The target is the sulfurtransferase complex subunit TusC from Sessilibacter corallicola.

Target sequence: MTPKNLLFVIRQTPYGPLPGKEIVDALLACSAYGQNISILFINDGVFHLSPNQQTQLIKKSSVEKMLSALAIYDIDEIYACEESIALRNITLSGGPLTVTLLDRSKINALMSKQNKLLSF

Starting minibinder: SYHIVEGIVDYYQKNGRRALGKLLMDQGYSSDQMLIVLEILHEAEKKNEDPTDEEKDLLNEVITEALEEAAQ

Folding the sequences together gives this model.
């Protein structure tokens, strides 16, 4: 059976209640069953890419857990909405992930190639 | 639990990350437990080394916890 192409569309900030747990749970499940995973950070989801995560000692680890899952399963197709980053003045230098910036046309192309979109 | 740790390490080495991830999920491990186990074994594989004694102790603790939780 051919693995399915799944795009994780991460729209929500890492600072809310429990959205990081749902993402990590899904990443581990889909990876365990051999699916091909890509990530798109868009809208407030781009705050996952900010280097300022270290200042919240109590709330830490949801981004760190996501990073660990990505590294364990060699998930390297990681994208971010260029417009969302620009609107929020996100600085990618020194951030935790290397991402490919996409404009709207390329985001549409990326989404159209997927068997399934998982929105968070 | 000592034999279970060695069995998990052997299983990972023979079958890889995805197969072990599936096994752990099927056996009811939480995401936190799965990450600990997979991270230790993945890092050991990257270094081409066995897990350290400290890492084996942590594996034993996590596996024992998961198995006890599954028995409830």
């Amino acid at each position: 059976m051919t693995p399915k192409n799944l795009l994780f569309v991460i729209r929500q900030t890492p600072y809310g209640p429990l959205p990081g747990k749902e993402i990590v749970d899904a990443l581990l499940a889909c990876s365990a069953y051999g699916q091909n995973i890509s990530i798109l950070f868009i809208n407030d989801g781009v705050f996952h890419l900010s280097p300022n995560q270290q200042t919240q000692l109590i709330k830490k680890s949801s981004v760190e857990k996501m990073l660990s899952a990505l590294a364990i399963y060699d998930i390297d197709e990681i994208y971010a909405c260029e417009e969302s980053i620009a609107l929020r003045n996100i600085t990618l230098s020194g951030g935790p992930l290397t991402v490919t910036l996409l404009d709207r046309s390329k985001i549409n192309a990326l989404m159209s190639k997927q068997n399934k979109l998982l929105s968070f | 639990s000592y034999h279970i740790v060695e069995g998990i390490v052997d299983y990972y080495q023979k079958n890889g990350r995805r197969a072990l991830g599936k096994l752990l999920m099927d056996q009811g491990y939480s995401s936190d437990q799965m990450l600990i186990v997979l991270e230790i074994l993945h890092e050991a594989e990257k270094k081409n080394e066995d897990p350290t004694d400290e890492e084996k102790d942590l594996l034993n603790e996590v596996i024992t916890e998961a198995l006890e939780e599954a028995a409830q």

Every structure and every effect on binding described here comes from computation, not from an experiment.

## Arginine at 38

What does the binder change Leu38Arg do? It is predicted to impair binding severely. Leucine rests against the target's Ile72 and Tyr73, while the arginine design cannot be placed reliably. Burying a charge in that hydrophobic patch is probably costly.

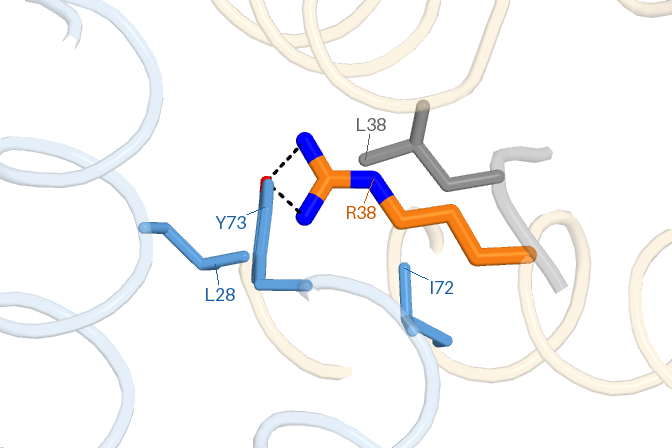
Leu38Arg, with the old side chain gray, the new one orange, and target Leu28, Ile72 and Tyr73 blue. Only one of the repeated predictions is pictured each time, with dashes for its possible hydrogen bonds; the text follows the consensus of the predictions, so the two can differ.

## Lysine at 35

How does Leu35Lys fare? It is far inferior by the score. Leucine contacts target Leu28, Lys65 and Ala69, but with lysine no convincing complex emerges. The new charge may be both partly buried and repelled by Lys65.

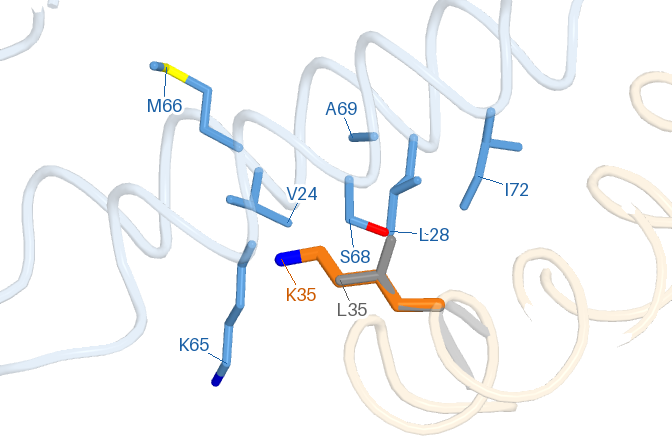
Leu35Lys overlaid on the earlier pose, near target Leu28, Lys65 and Ala69.

## Glutamine at 34

What about Met34Gln? This change is predicted to be beneficial, giving the best design so far. Both side chains lie against target Leu28, so the contacts do not explain the gain.

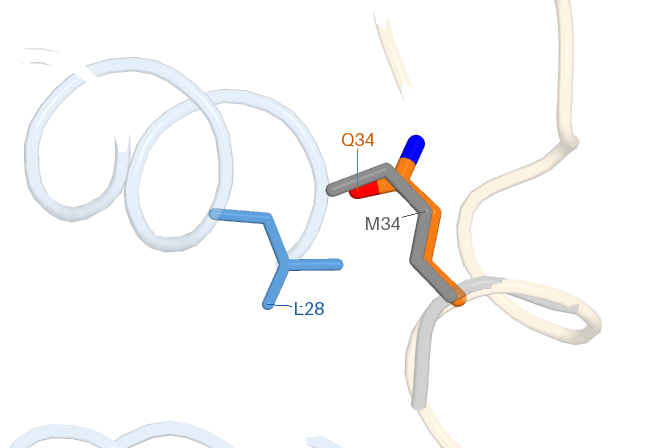
Met34Gln beside target Leu28.

## Positions 21, 26 and 32

What follows from Gly21Leu + Asp26Met + Asp32Trp? The combination is predicted to be strongly deleterious, leaving the binder's position uncertain. It removes Asp26's hydrogen bond to target Tyr33 and Asp32's salt bridge to target Lys65, and adds bulk where glycine grazes target Ala32 and Tyr73. Any of these could be responsible.

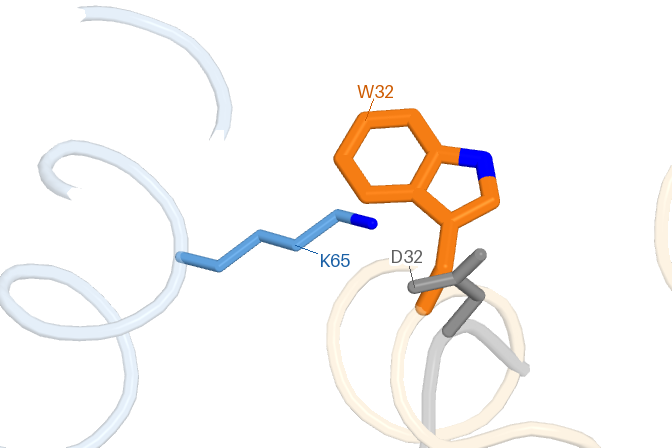
Asp32Trp beside target Lys65.

## Changing three charges

How does Arg18Asp + Gln34Glu + Glu39Lys compare? By the score it is far inferior, with no dependable binding geometry. Beforehand, Arg18 hydrogen-bonds to the target backbone at Ser31 and Tyr73, Gln34 touches target Leu28, and Glu39 hydrogen-bonds to target Ser68. Aspartate cannot donate arginine's bonds, though the other changes may matter too.

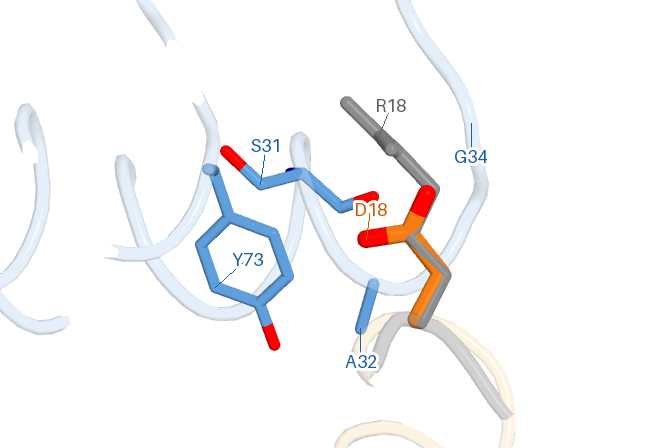
Arg18Asp overlaid on the earlier pose, near target Ser31, Ala32 and Tyr73.

## Positions 17, 18 and 22

What is the effect of Arg17Leu + Arg18Tyr + Lys22Leu? It is predicted to impair binding. All three positions still touch the target, but 17 and 18 lose their hydrogen bonds to its backbone, and 17 its salt bridge to target Asp74. Binder Asp26 also loses its bond to target Tyr33. Nonpolar contact alone seems a poor substitute.

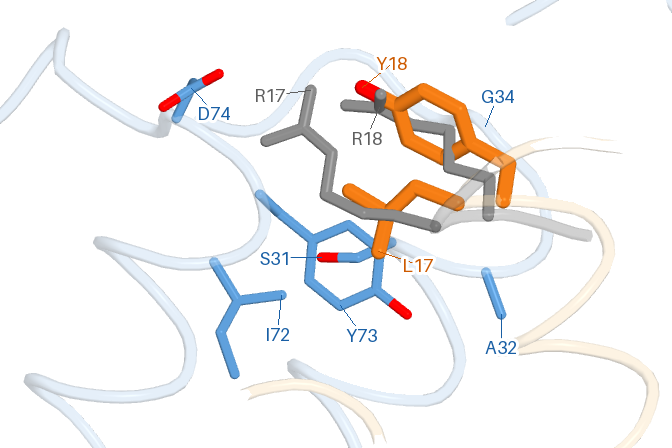
Arg18Tyr and Arg17Leu near target Ser31, Ile72, Tyr73 and Asp74.

## Positions 22 and 26

Where does Lys22Arg + Asp26Glu lead? The pair is predicted to improve binding and joins Gln34 in the best design so far. Arg22 keeps lysine's contact with target Tyr33 and also reaches target Ala32, hydrogen-bonding to its backbone. Glu26 preserves the bond to Tyr33. Arginine's reach may help, but neither change is tested alone.

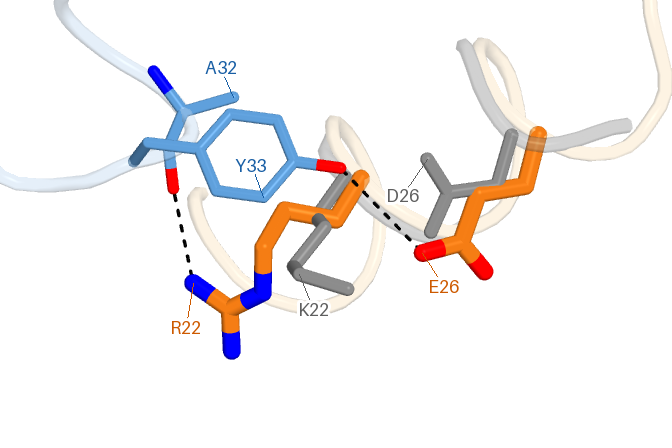
Lys22Arg and Asp26Glu beside target Ala32 and Tyr33.

## Positions 17, 25 and 42

What happens with Arg17Lys + Met25Ile + His42Tyr? The design is superior by the score, and all three changes carry forward. Lys17 retains the salt bridge to target Asp74, and Ile25 the contact with target Ala29. Where histidine touches only target Ile72, Tyr42 also meets target Ala71 and hydrogen-bonds to its backbone, plausibly contributing to the shared gain.

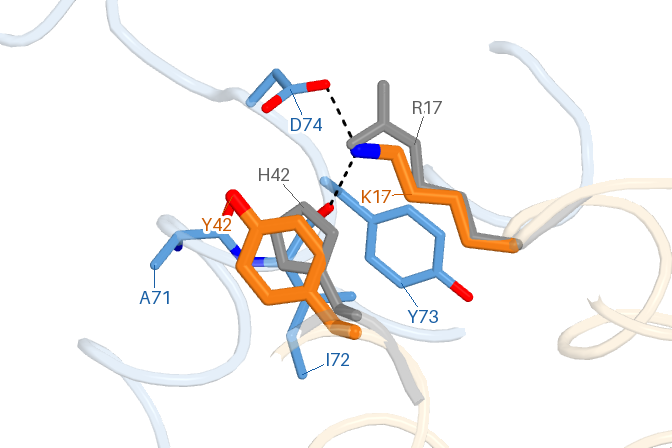
Arg17Lys and His42Tyr near target Ala71, Ile72, Tyr73 and Asp74.

## Positions 18, 22 and 25

How about Arg18Lys + Arg22Met + Ile25Ala? This set is predicted to be highly deleterious. The hydrogen bonds from both arginines to the target backbone vanish, and Ala25 falls short of target Ala29. Lysine keeps the charge at 18 but lacks arginine's branched array of donors, which may explain part of the loss.

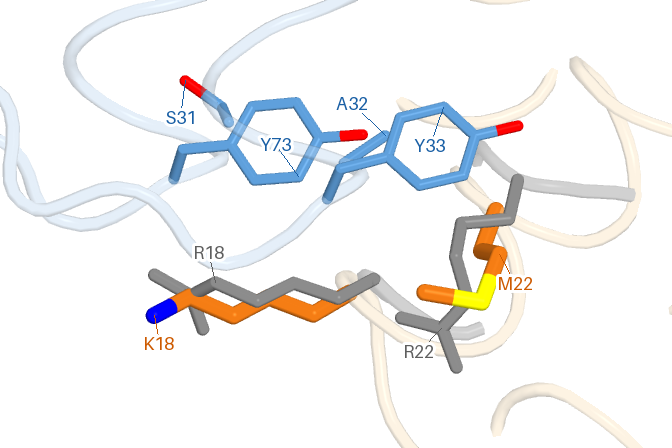
Arg18Lys and Arg22Met near target Ser31, Ala32, Tyr33 and Tyr73.

## Positions 32, 35 and 42

What does Asp32Phe + Leu35Asn + Tyr42Glu bring? A large impairment of binding is predicted. Phe32 touches target Lys65 without a salt bridge, and Asn35 bonds to that lysine's backbone but leaves target Leu28 and Ala69. Glu42 gives up tyrosine's contacts and sits near target Asp74, where like charges probably repel.

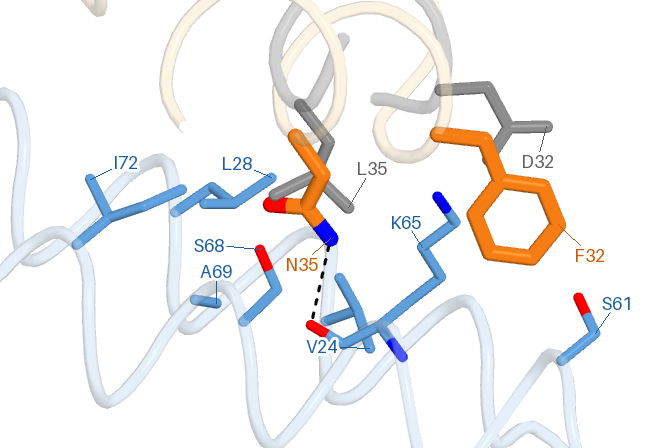
Leu35Asn and Asp32Phe near target Leu28, Lys65 and Ala69.

## Arginine at 31

How does the binder respond to Ser31Arg? The change is predicted to be deleterious. Serine's hydrogen bond to target Asp25 becomes a salt bridge, with added contacts to target Lys21, Val24 and Leu28. These richer contacts do not explain the decline, though crowding or repulsion from Lys21 might.

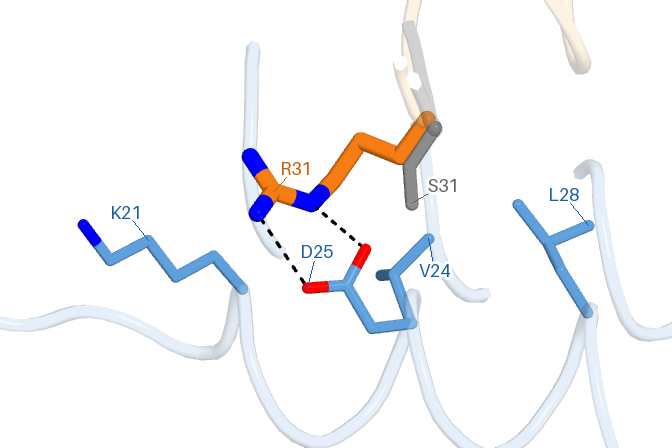
Binder Ser31Arg among target Lys21, Val24, Asp25 and Leu28.

## Positions 32, 35 and 39

What comes of Asp32His + Leu35Val + Glu39Tyr? It is predicted to be neutral and is not kept. His32 trades the salt bridge for hydrogen bonds to target Lys65 and the backbone of target Ile58. Val35 loses target Ala69, while Tyr39 drops the bond to target Ser68 but gains contact with target Leu57 and Ile72. Gains and losses may cancel.

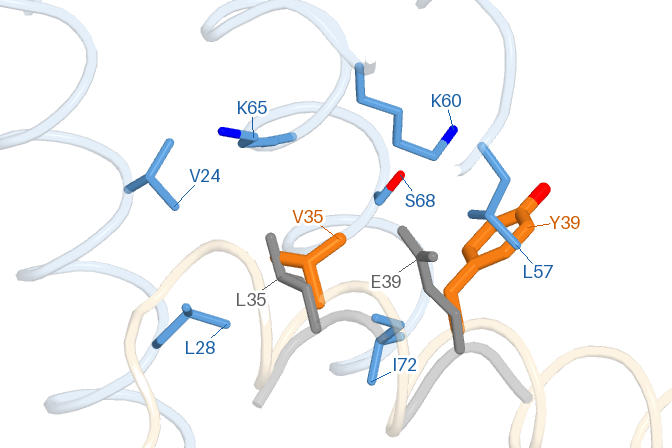
Leu35Val and Glu39Tyr near target Leu28, Leu57, Lys65, Ser68 and Ile72.

## Positions 18 and 38

How does Arg18Met + Leu38Phe perform? It is inferior by the score. Phe38 keeps leucine's partners, target Ile72 and Tyr73. Met18 still touches Tyr73 but cannot supply arginine's hydrogen bonds, and binder Tyr42 loses its bond to target Ala71. The missing bonds are a plausible cause.

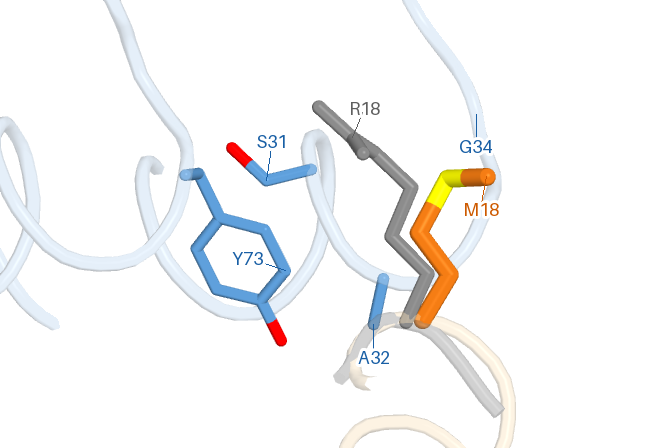
Arg18Met near target Ser31, Ala32 and Tyr73.

## Proline at 25

What does Ile25Pro do? It is predicted to impair binding. The contact with target Ala29 disappears, and proline, lacking a backbone amide hydrogen, may also distort the binder's second helix.

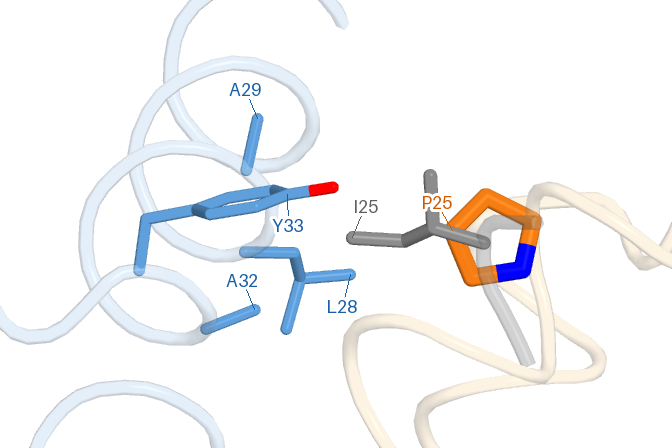
Ile25Pro near target Leu28, Ala29, Ala32 and Tyr33.

## Glutamine at 26

What is the result of Glu26Gln? The prediction is neutral, so glutamate stays. In the best design so far, Glu26 only brushes target Tyr33, and glutamine does likewise, suggesting that this charge matters little.

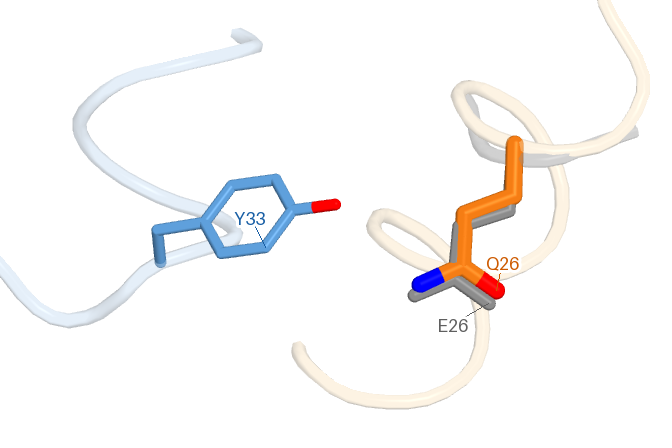
Glu26Gln beside target Tyr33.

## Positions 26, 32 and 38

Where does Glu26Trp + Asp32Leu + Leu38Val land? The score rates it far inferior. Trp26 finds no lasting partner, Leu32 forfeits the salt bridge to target Lys65, and the shorter Val38 reaches target Ile72 but no longer Tyr73. Binder Tyr42 also lets go of target Ala71, so several losses probably add up.

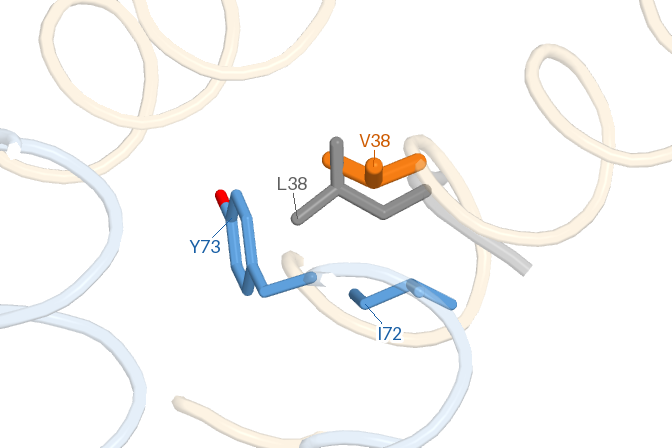
Leu38Val beside target Ile72 and Tyr73.

## Phenylalanine at 35

What happens with Leu35Phe? It is predicted to be strongly deleterious. The ring lies against target Lys65 and Ser68, abandoning Leu28 and Ala69, while binder Gln34, Leu38 and Glu39 also lose contacts. Phenylalanine appears too bulky for this site.

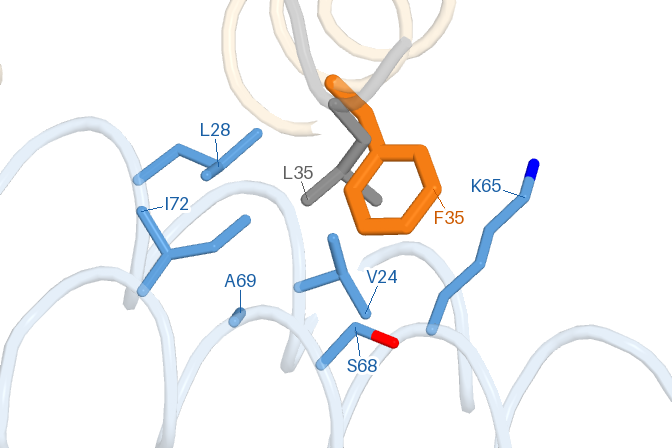
Leu35Phe near target Leu28, Lys65, Ser68 and Ala69.

## Positions 18 and 26

How does Arg18Trp + Glu26His fare? The pair is predicted to impair binding. Trp18 leans on target Tyr73 without arginine's bonds to the target backbone, and His26 loses the faint contact with target Tyr33. Position 18 seems the likelier cause, although it is not isolated.

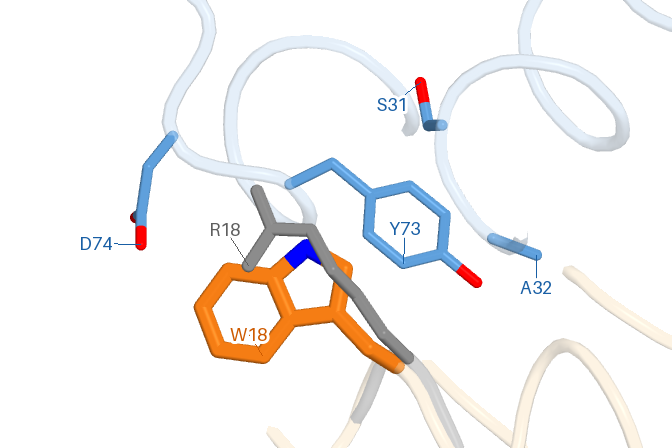
Arg18Trp near target Ser31, Ala32, Tyr73 and Asp74.

## What TusC wants from a binder

The best design overall carries Arg17Lys + Lys22Arg + Met25Ile + Asp26Glu + Met34Gln + His42Tyr. It is far superior to the start by the score, and its interface is predicted with confidence.

Final sequence: SYHIVEGIVDYYQKNGKRALGRLLIEQGYSSDQQLIVLEILYEAEKKNEDPTDEEKDLLNEVITEALEEAAQ

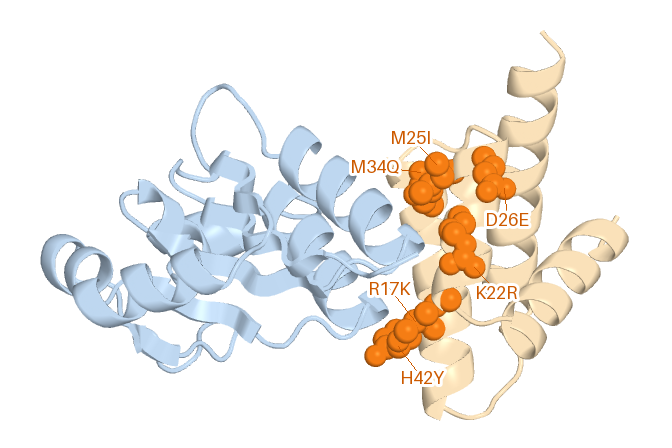
The final complex, with the target pale blue, the binder pale orange and the changed side chains as orange spheres.

The predictions favor a core of medium-sized aliphatic side chains on the binder: Ile25 against target Ala29, Leu35 against target Leu28 and Ala69, and Leu38 against target Ile72 and Tyr73. Beside this core, glutamine is preferred to methionine at 34.

Around it, they favor polar groups with specific partners. Binder Arg18, Arg22 and Tyr42 donate hydrogen bonds to the target backbone, while binder Lys17 and Asp32 pair with target Asp74 and Lys65, though the evidence for these comes from combined changes. At binder position 31, a small serine facing target Asp25 is preferred to arginine, and position 26 accepts glutamate or glutamine.

The predictions argue against positive charge at 35 or 38, phenylalanine at 35, proline at 25, and combinations that strip away the arginines' hydrogen bonds. Extra contacts alone do not ensure better predicted binding.